The target is the ribonuclease VapC from Balneolaceae: MKLLLDTNIVIYFLNGDKRLLSLLDGMEVHLSFITELELLSYPDISDQERVGIEAFLKDSMIHNISREIKEKTIELRKAHKLKLPDCIIAATAILENISLFSADKAFNRVEELSFIDFEV

The starting design is a 67-residue minibinder: SPDKAARALLYIFLLLNAKDLKNKERAEELIDEFYEAMKNGDEEALREIKKEAIELIIKDEEEEKEQ

Computed backbone of the complex, before any changes:
């Protein structure tokens, strides 16, 4: 099963929220480069935790920026009241045809997006 | 591969949360087993450790509900 995880889903799991646990077996993890940046720049992570985060990122499918993602991001930004990082994440999920797993209900507004609400 | 990202997440989960699990001692042993298996590149051990870690966390949640 291929899922694009937003940053908050990863952080919730690492903080003890077990709801992602049932999906981990057999899940192909996809991430935006935005999530990579946010995880690597988190200020209070120990050295051992950073090693684990780097391993997680290395073993995930990370989607970098592209012309197609930029064009789609601009379209989504014009059409919706989403923050720019969220537009990039949604654009990535739409263009790669992958469901976005997120707790942010703002994604419900994006009709083109296959959105799985973590909180439902 | 699907297993590798999930194993890394579980390793970090245990690092951060083992002290809060009812079977803390086994969780701490799994952290050490993860580290050694990762260091040795032992893919079969890592798959088994992943399965055991998931089972341990599920059992902890089930025991909490029974009390």
């Amino acid at each position: 099963m291929k899922l694009l995880l937003d940053t908050n889903i990863v952080i919730y799991f690492l903080n003890g929220d077990k709801r992602l646990l049932s999906l981990l077996d057999g899940m192909e993890v996809h991430l935006s480069f935005i999530t990579e940046l946010e995880l690597l720049s988190y200020p209070d992570i120990s050295d051992q935790e950073r090693v684990g985060i780097e391993a997680f990122l290395k073993d995930s499918m990370i989607h970098n920026i592209s012309r197609e993602i930029k064009e789609k991001t601009i379209e989504l930004r014009k059409a919706h009241k989403l923050k720019l990082p969220d537009c990039i994440i949604a654009a990535t999920a739409i263009l790669e045809n992958i469901s976005l797993f997120s707790a942010d209900k703002a994604f419900n507004r994006v009709e083109e997006l296959s959105f799985i609400d973590f909180e439902v | 591969s699907p297993d590798k990202a999930a194993r890394a997440l579980l390793y970090i989960f245990l690092l951060l949360n083992a002290k809060d699990l009812k079977n803390k001692e086994r969780a701490e042993e799994l952290i050490d087993e993860f580290y050694e298996a990762m260091k040795n590149g032992d893919e079969e051990a890592l798959r088994e450790i992943k399965k055991e870690a998931i089972e341990l966390i599920i059992k902890d949640e089930e025991e909490e509900k029974e009390q």

Every structure and binding outcome here comes from computation, with no experimental measurement behind it.

What does I12L do in the binder's first helix? It is predicted to impair binding severely. Ile12 nestles against the target's Leu14, Gly52 and Ile53, while the leucine candidate cannot be placed reliably. Side-chain shape may matter in this setting, though the contacts cannot explain so large a drop.

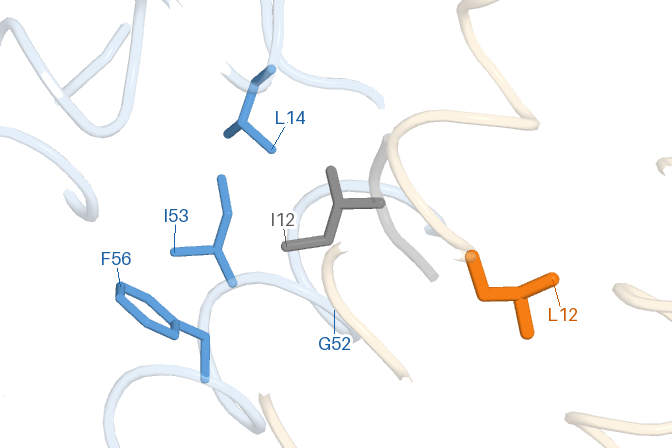
I12L laid onto the earlier pose near target Leu14, Gly52, Ile53 and Phe56, with the old side chain gray, the new one orange and target residues blue. Here and below, any dashes link polar atoms that lie close in one sampled model; some don't hold up in repeat predictions, and the text doesn't count them.

How does L9F, a turn earlier, fare? It ranks far worse, with no dependable pose. Leu9 lies against the target's Phe13 and Phe56, where a rigid ring may not fit.

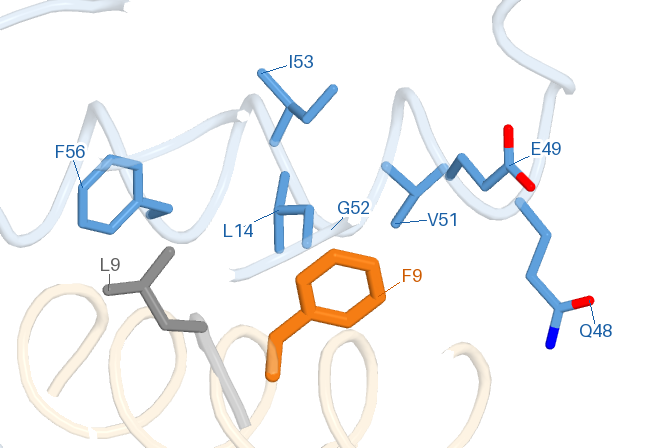
L9F overlaid on the earlier pose, with target residues including Leu14, Ile53 and Phe56.

What about L9I, together with E64R in the third helix? This candidate is a much poorer predicted binder, and its placement is uncertain. Isoleucine alters the shape that meets the two target phenylalanines, while arginine puts positive charge where Glu64 grazes the target's Lys18. Either could be responsible.

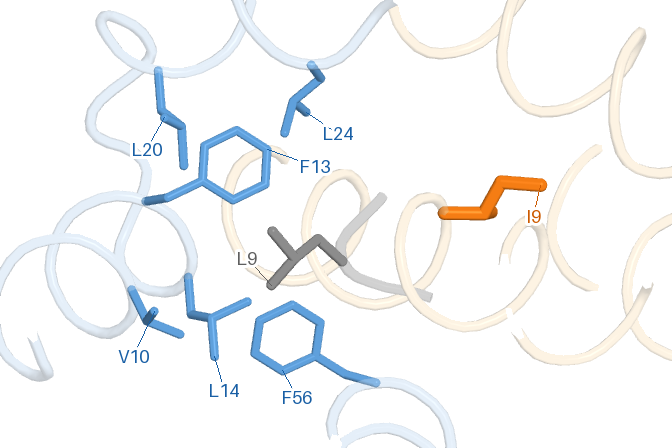
L9I overlaid on the earlier pose, with target residues including Phe13, Leu24 and Phe56.

What happens with L16A, further along the first helix? It scores below the starting design. Leu16 rests against the target's Leu14 and Glu49, whereas alanine only brushes Leu14, suggesting that this position needs reach.

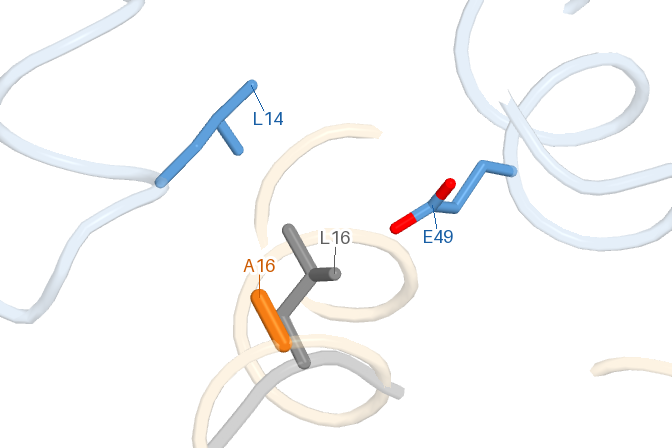
L16A with target Leu14 and Glu49.

How do F13Y and L16R work together? They are predicted to improve binding, and both carry forward into the running best. Arg16 keeps leucine's contacts and adds a salt bridge to the target's Glu49, plus hydrogen bonds to Asn15 and the Leu14 backbone. The binder's Tyr13 stays against target Phe13 and Gly16 but loses touch with Lys18. Arginine's long stem and charged tip look well suited here, although neither mutation is tested alone.

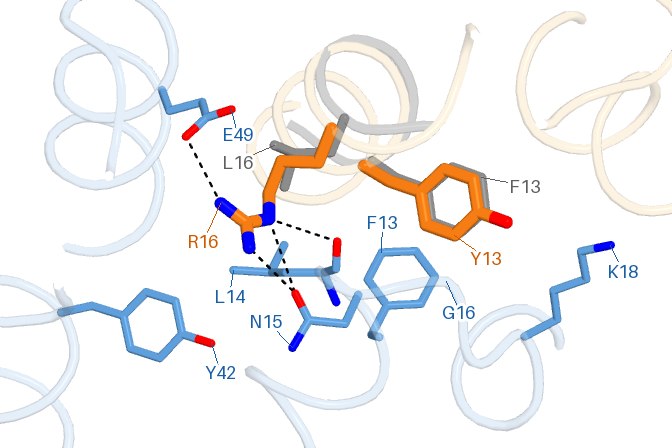
F13Y and L16R with target residues including Phe13, Leu14, Asn15, Gly16 and Glu49.

And A6L, near the start of the first helix? It ranks better and joins the running best. Ala6 meets only the target's Leu24, but leucine also reaches Phe13, Leu21 and Asp25, plausibly covering more of a largely hydrophobic patch. The binder's Pro2 gains contact with target Ser60, and Arg7 forms a salt bridge with target Asp59. The gain comes despite binder Leu10 leaving Leu24, and Tyr11 and Arg16 losing their hydrogen bonds to Gln48 and the Leu14 backbone, respectively.

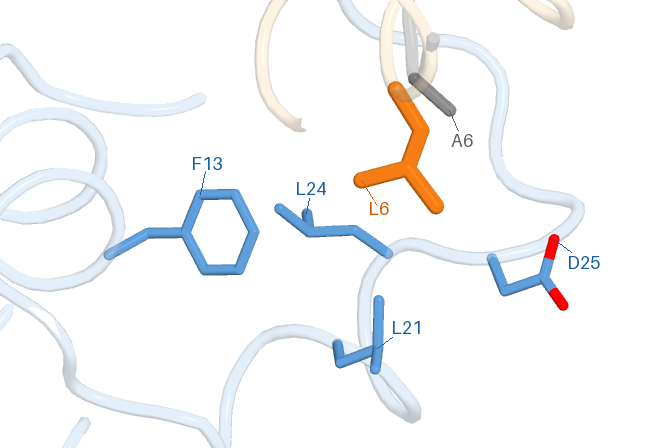
A6L with target Phe13, Leu21, Leu24 and Asp25.

Where do Y13M and R16I take the design? The candidate is predicted to bind more weakly than the running best. Met13 keeps tyrosine's contacts and adds the target's Leu14, but Ile16 touches only Leu14, giving up the bonds to Glu49 and Asn15. Those losses are a plausible cause, though Pro2 also loses contacts and methionine's share is unknown.

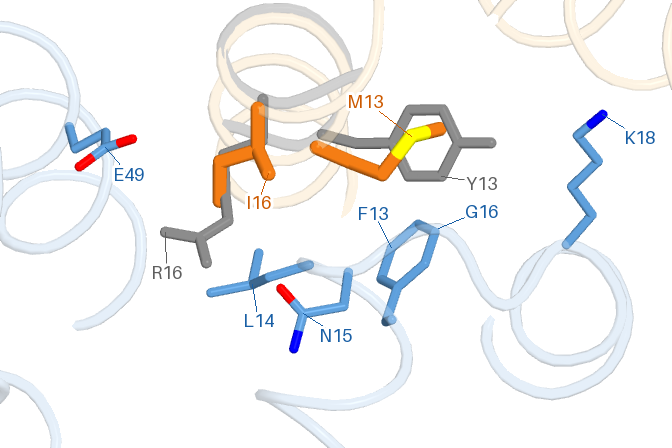
Y13M and R16I with target residues including Phe13, Leu14, Asn15 and Glu49.

What is the effect of L10Q in the first helix? It scores far below the running best and yields no trustworthy pose. Leu10 only skims the target's Phe13 and Leu21, so its direct contacts explain little. A polar amide may be unwelcome beside that greasy surface.

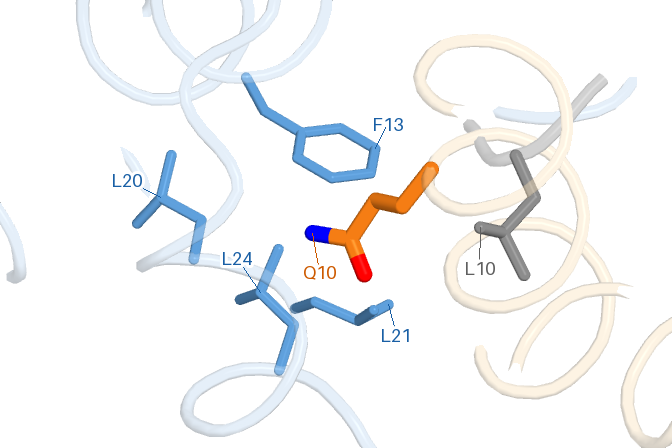
L10Q overlaid on the earlier pose near target Phe13, Leu20, Leu21 and Leu24.

How about I12Y with L15M? The pair ranks far worse, again without a reliable pose. Tyrosine may be too bulky for Ile12's spot against the target's Leu14, Gly52 and Ile53. Methionine also replaces Leu15, which lies along target Gln48 and Glu49, so the effects cannot be separated.

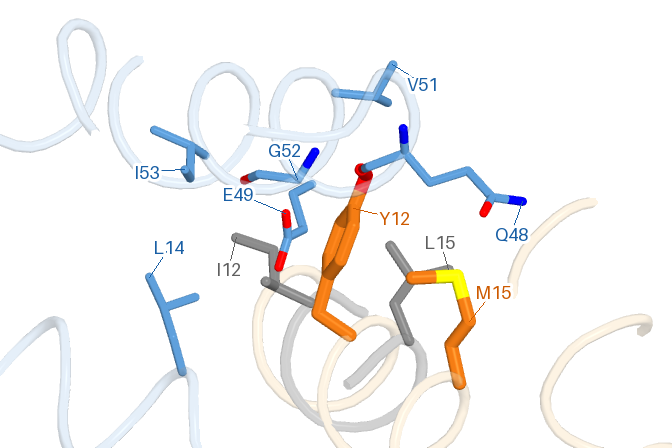
I12Y and L15M with target residues including Leu14, Gln48, Glu49, Gly52 and Ile53.

What do I54H and D60A do in the third helix? They make a poorer predicted binder. His54 still meets the target's Leu21, though with a more polar side chain, and Ala60 gives up the salt bridge to target Lys18. Either could contribute, as could contacts lost at the binder's Pro2.

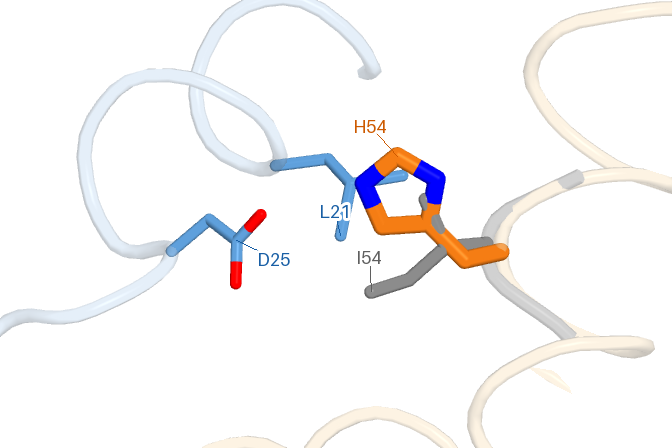
I54H with target Leu21 and Asp25.

How does the combination of L10I and R16E rank? It falls far below the running best. Ile10 settles against the target's Leu21, while Glu16 puts a negative charge beside target Glu49, where arginine makes a salt bridge. Repulsion is a likely contributor, but the binder's Leu6 also loses target Phe13, and L10I may share the blame.

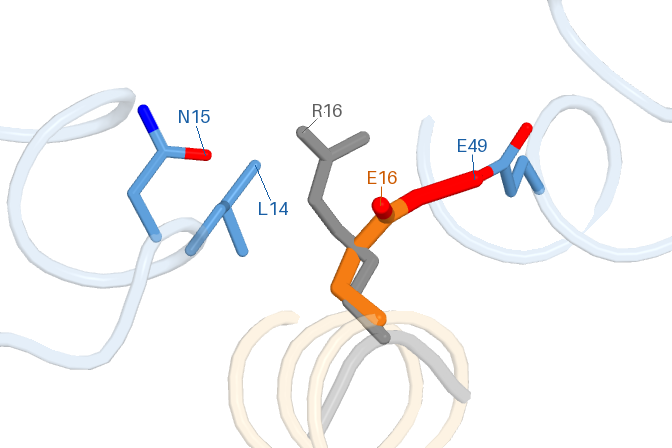
R16E with target Leu14, Asn15 and Glu49.

What follows from L15Y alone? It is predicted to impair binding greatly. Tyrosine keeps the contacts with the target's Gln48 and Glu49 and even adds a hydrogen bond to Ser46. However, the binder's Pro2 loses its hold on Glu28, Val29 and Ser60. The larger ring may change how the whole helix sits, outweighing the local gain.

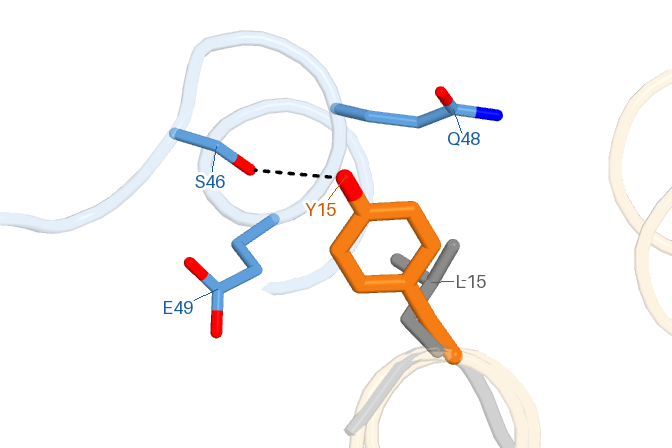
L15Y with target Ser46, Gln48 and Glu49.

What about Y13I with I57D? This is a far poorer predicted binder whose pose is unresolved. It removes the ring lying against the target's Phe13 and Gly16, and puts a charge where Ile57 meets target Leu21 and Lys18. Both could spoil nonpolar contact, and neither is isolated.

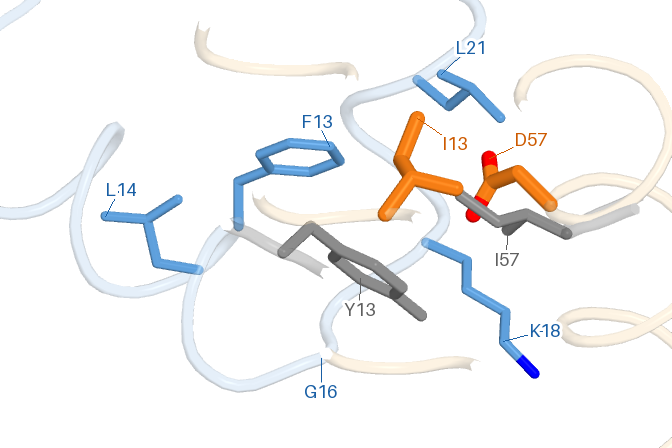
Y13I and I57D overlaid on the earlier pose, with target residues including Phe13, Gly16, Lys18 and Leu21.

How does R7Q in the first helix compare? It ranks worse. Arg7 pairs with the target's Asp59, whereas neutral glutamine finds no lasting partner, and the binder's Pro2 loses contacts too. The salt bridge may help steady this end of the helix.

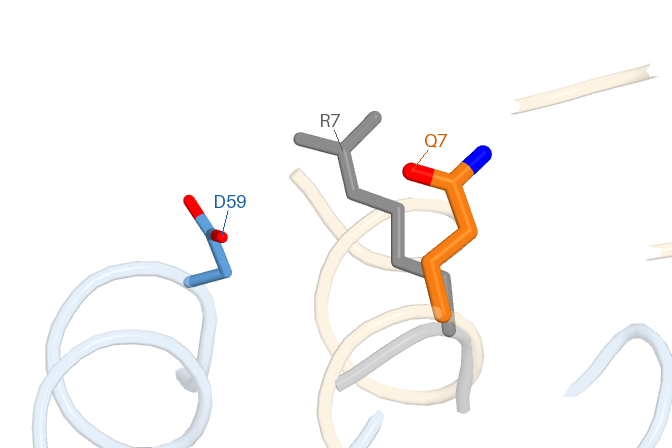
R7Q with target Asp59.

What happens when D3Q and I12L are applied together? The candidate ranks about level with the running best and is not carried forward. Asp3 barely reaches the target, while Gln3 hydrogen-bonds to its Glu28. Leu12 keeps isoleucine's contacts and adds target Glu49, and the binder's Tyr11 bonds to the Gln48 backbone, but Arg16 loses its salt bridge. These changes may cancel out. I12L fared far worse in the starting design, so its effect appears to depend on the surrounding sequence.

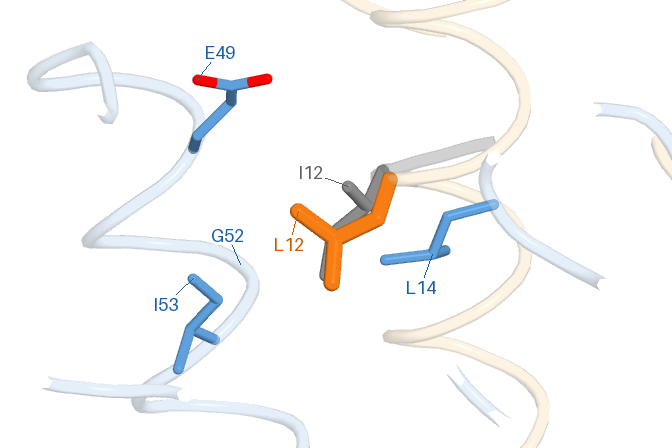
I12L with target Leu14, Glu49, Gly52 and Ile53.

What does P2K do at the start of the first helix? The candidate is predicted to bind much more weakly. Pro2 tucks against the target's Glu28, Ser60 and Met61, with a backbone hydrogen bond to Val29. Lysine holds none of these, and the binder shifts, costing Leu6 its contacts with target Phe13 and Leu21, and Arg7 its salt bridge. Proline's rigid ring may help seat this end.

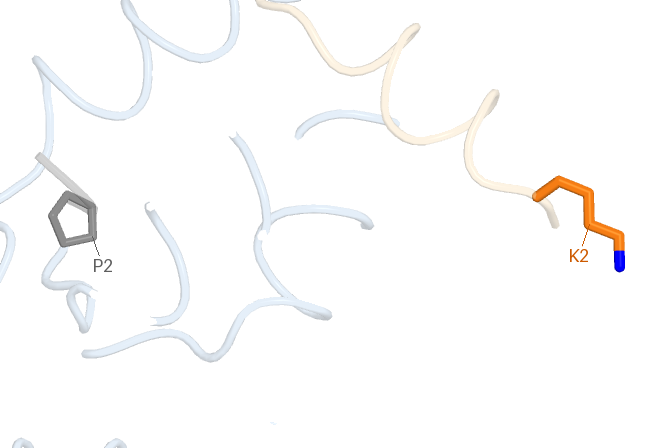
P2K, with the old binder laid onto the new pose and no target residue near enough to draw.

And P2S at the same position? It scores below the running best. Serine trades proline's contacts for one with the target's Met27, while Leu6 again loses target Phe13 and Arg7 loses Asp59. A small side chain evidently does not reproduce proline's fit either.

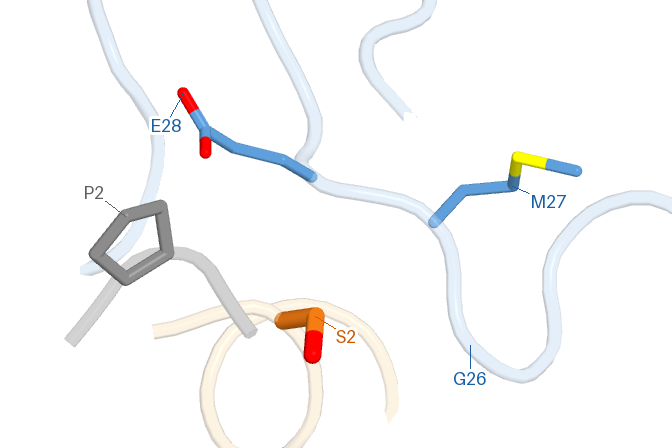
P2S, with the old binder laid onto the new pose, near target Gly26, Met27 and Glu28.

The best design overall carries A6L, F13Y and L16R. It ranks far better than the start and has a confidently predicted interface.

Its sequence is: SPDKALRALLYIYLLRNAKDLKNKERAEELIDEFYEAMKNGDEEALREIKKEAIELIIKDEEEEKEQ

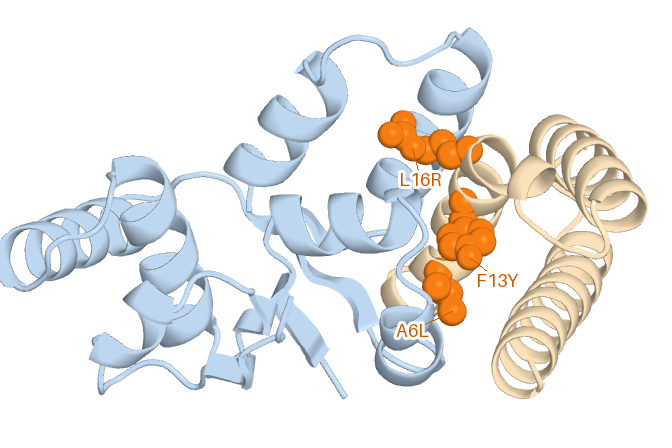
The final complex, with the target pale blue, the binder pale orange and the A6L, F13Y and L16R side chains as orange spheres.

Against this target, the predictions favor a first helix that lays well-fitted hydrophobic side chains across the target's Phe13, Leu14, Leu21, Leu24, Ile53 and Phe56. On the binder, that means leucine at positions 6 and 9, a nonpolar residue at 10, and isoleucine at 12, where leucine is tolerated only in some contexts. Tyrosine at 13 accompanies the best design, though its own contribution is untested.

Around this core, the predictions favor proline at binder position 2 and arginines at 7 and 16, facing the target's Asp59 and Glu49. In the third helix, the best design keeps Ile54 and Ile57 against target Leu21, Lys50 paired with Asp25, and acidic residues at 60 and 64 paired with Lys18.

The changes predicted to hurt are aromatic rings at binder positions 9 and 15, glutamine at 7 or 10, alanine at 16, and replacing Pro2. Tyrosine at 12, aspartate at 57 and negative charge facing the target's Glu49 also look worth avoiding, although each is tested only alongside another mutation.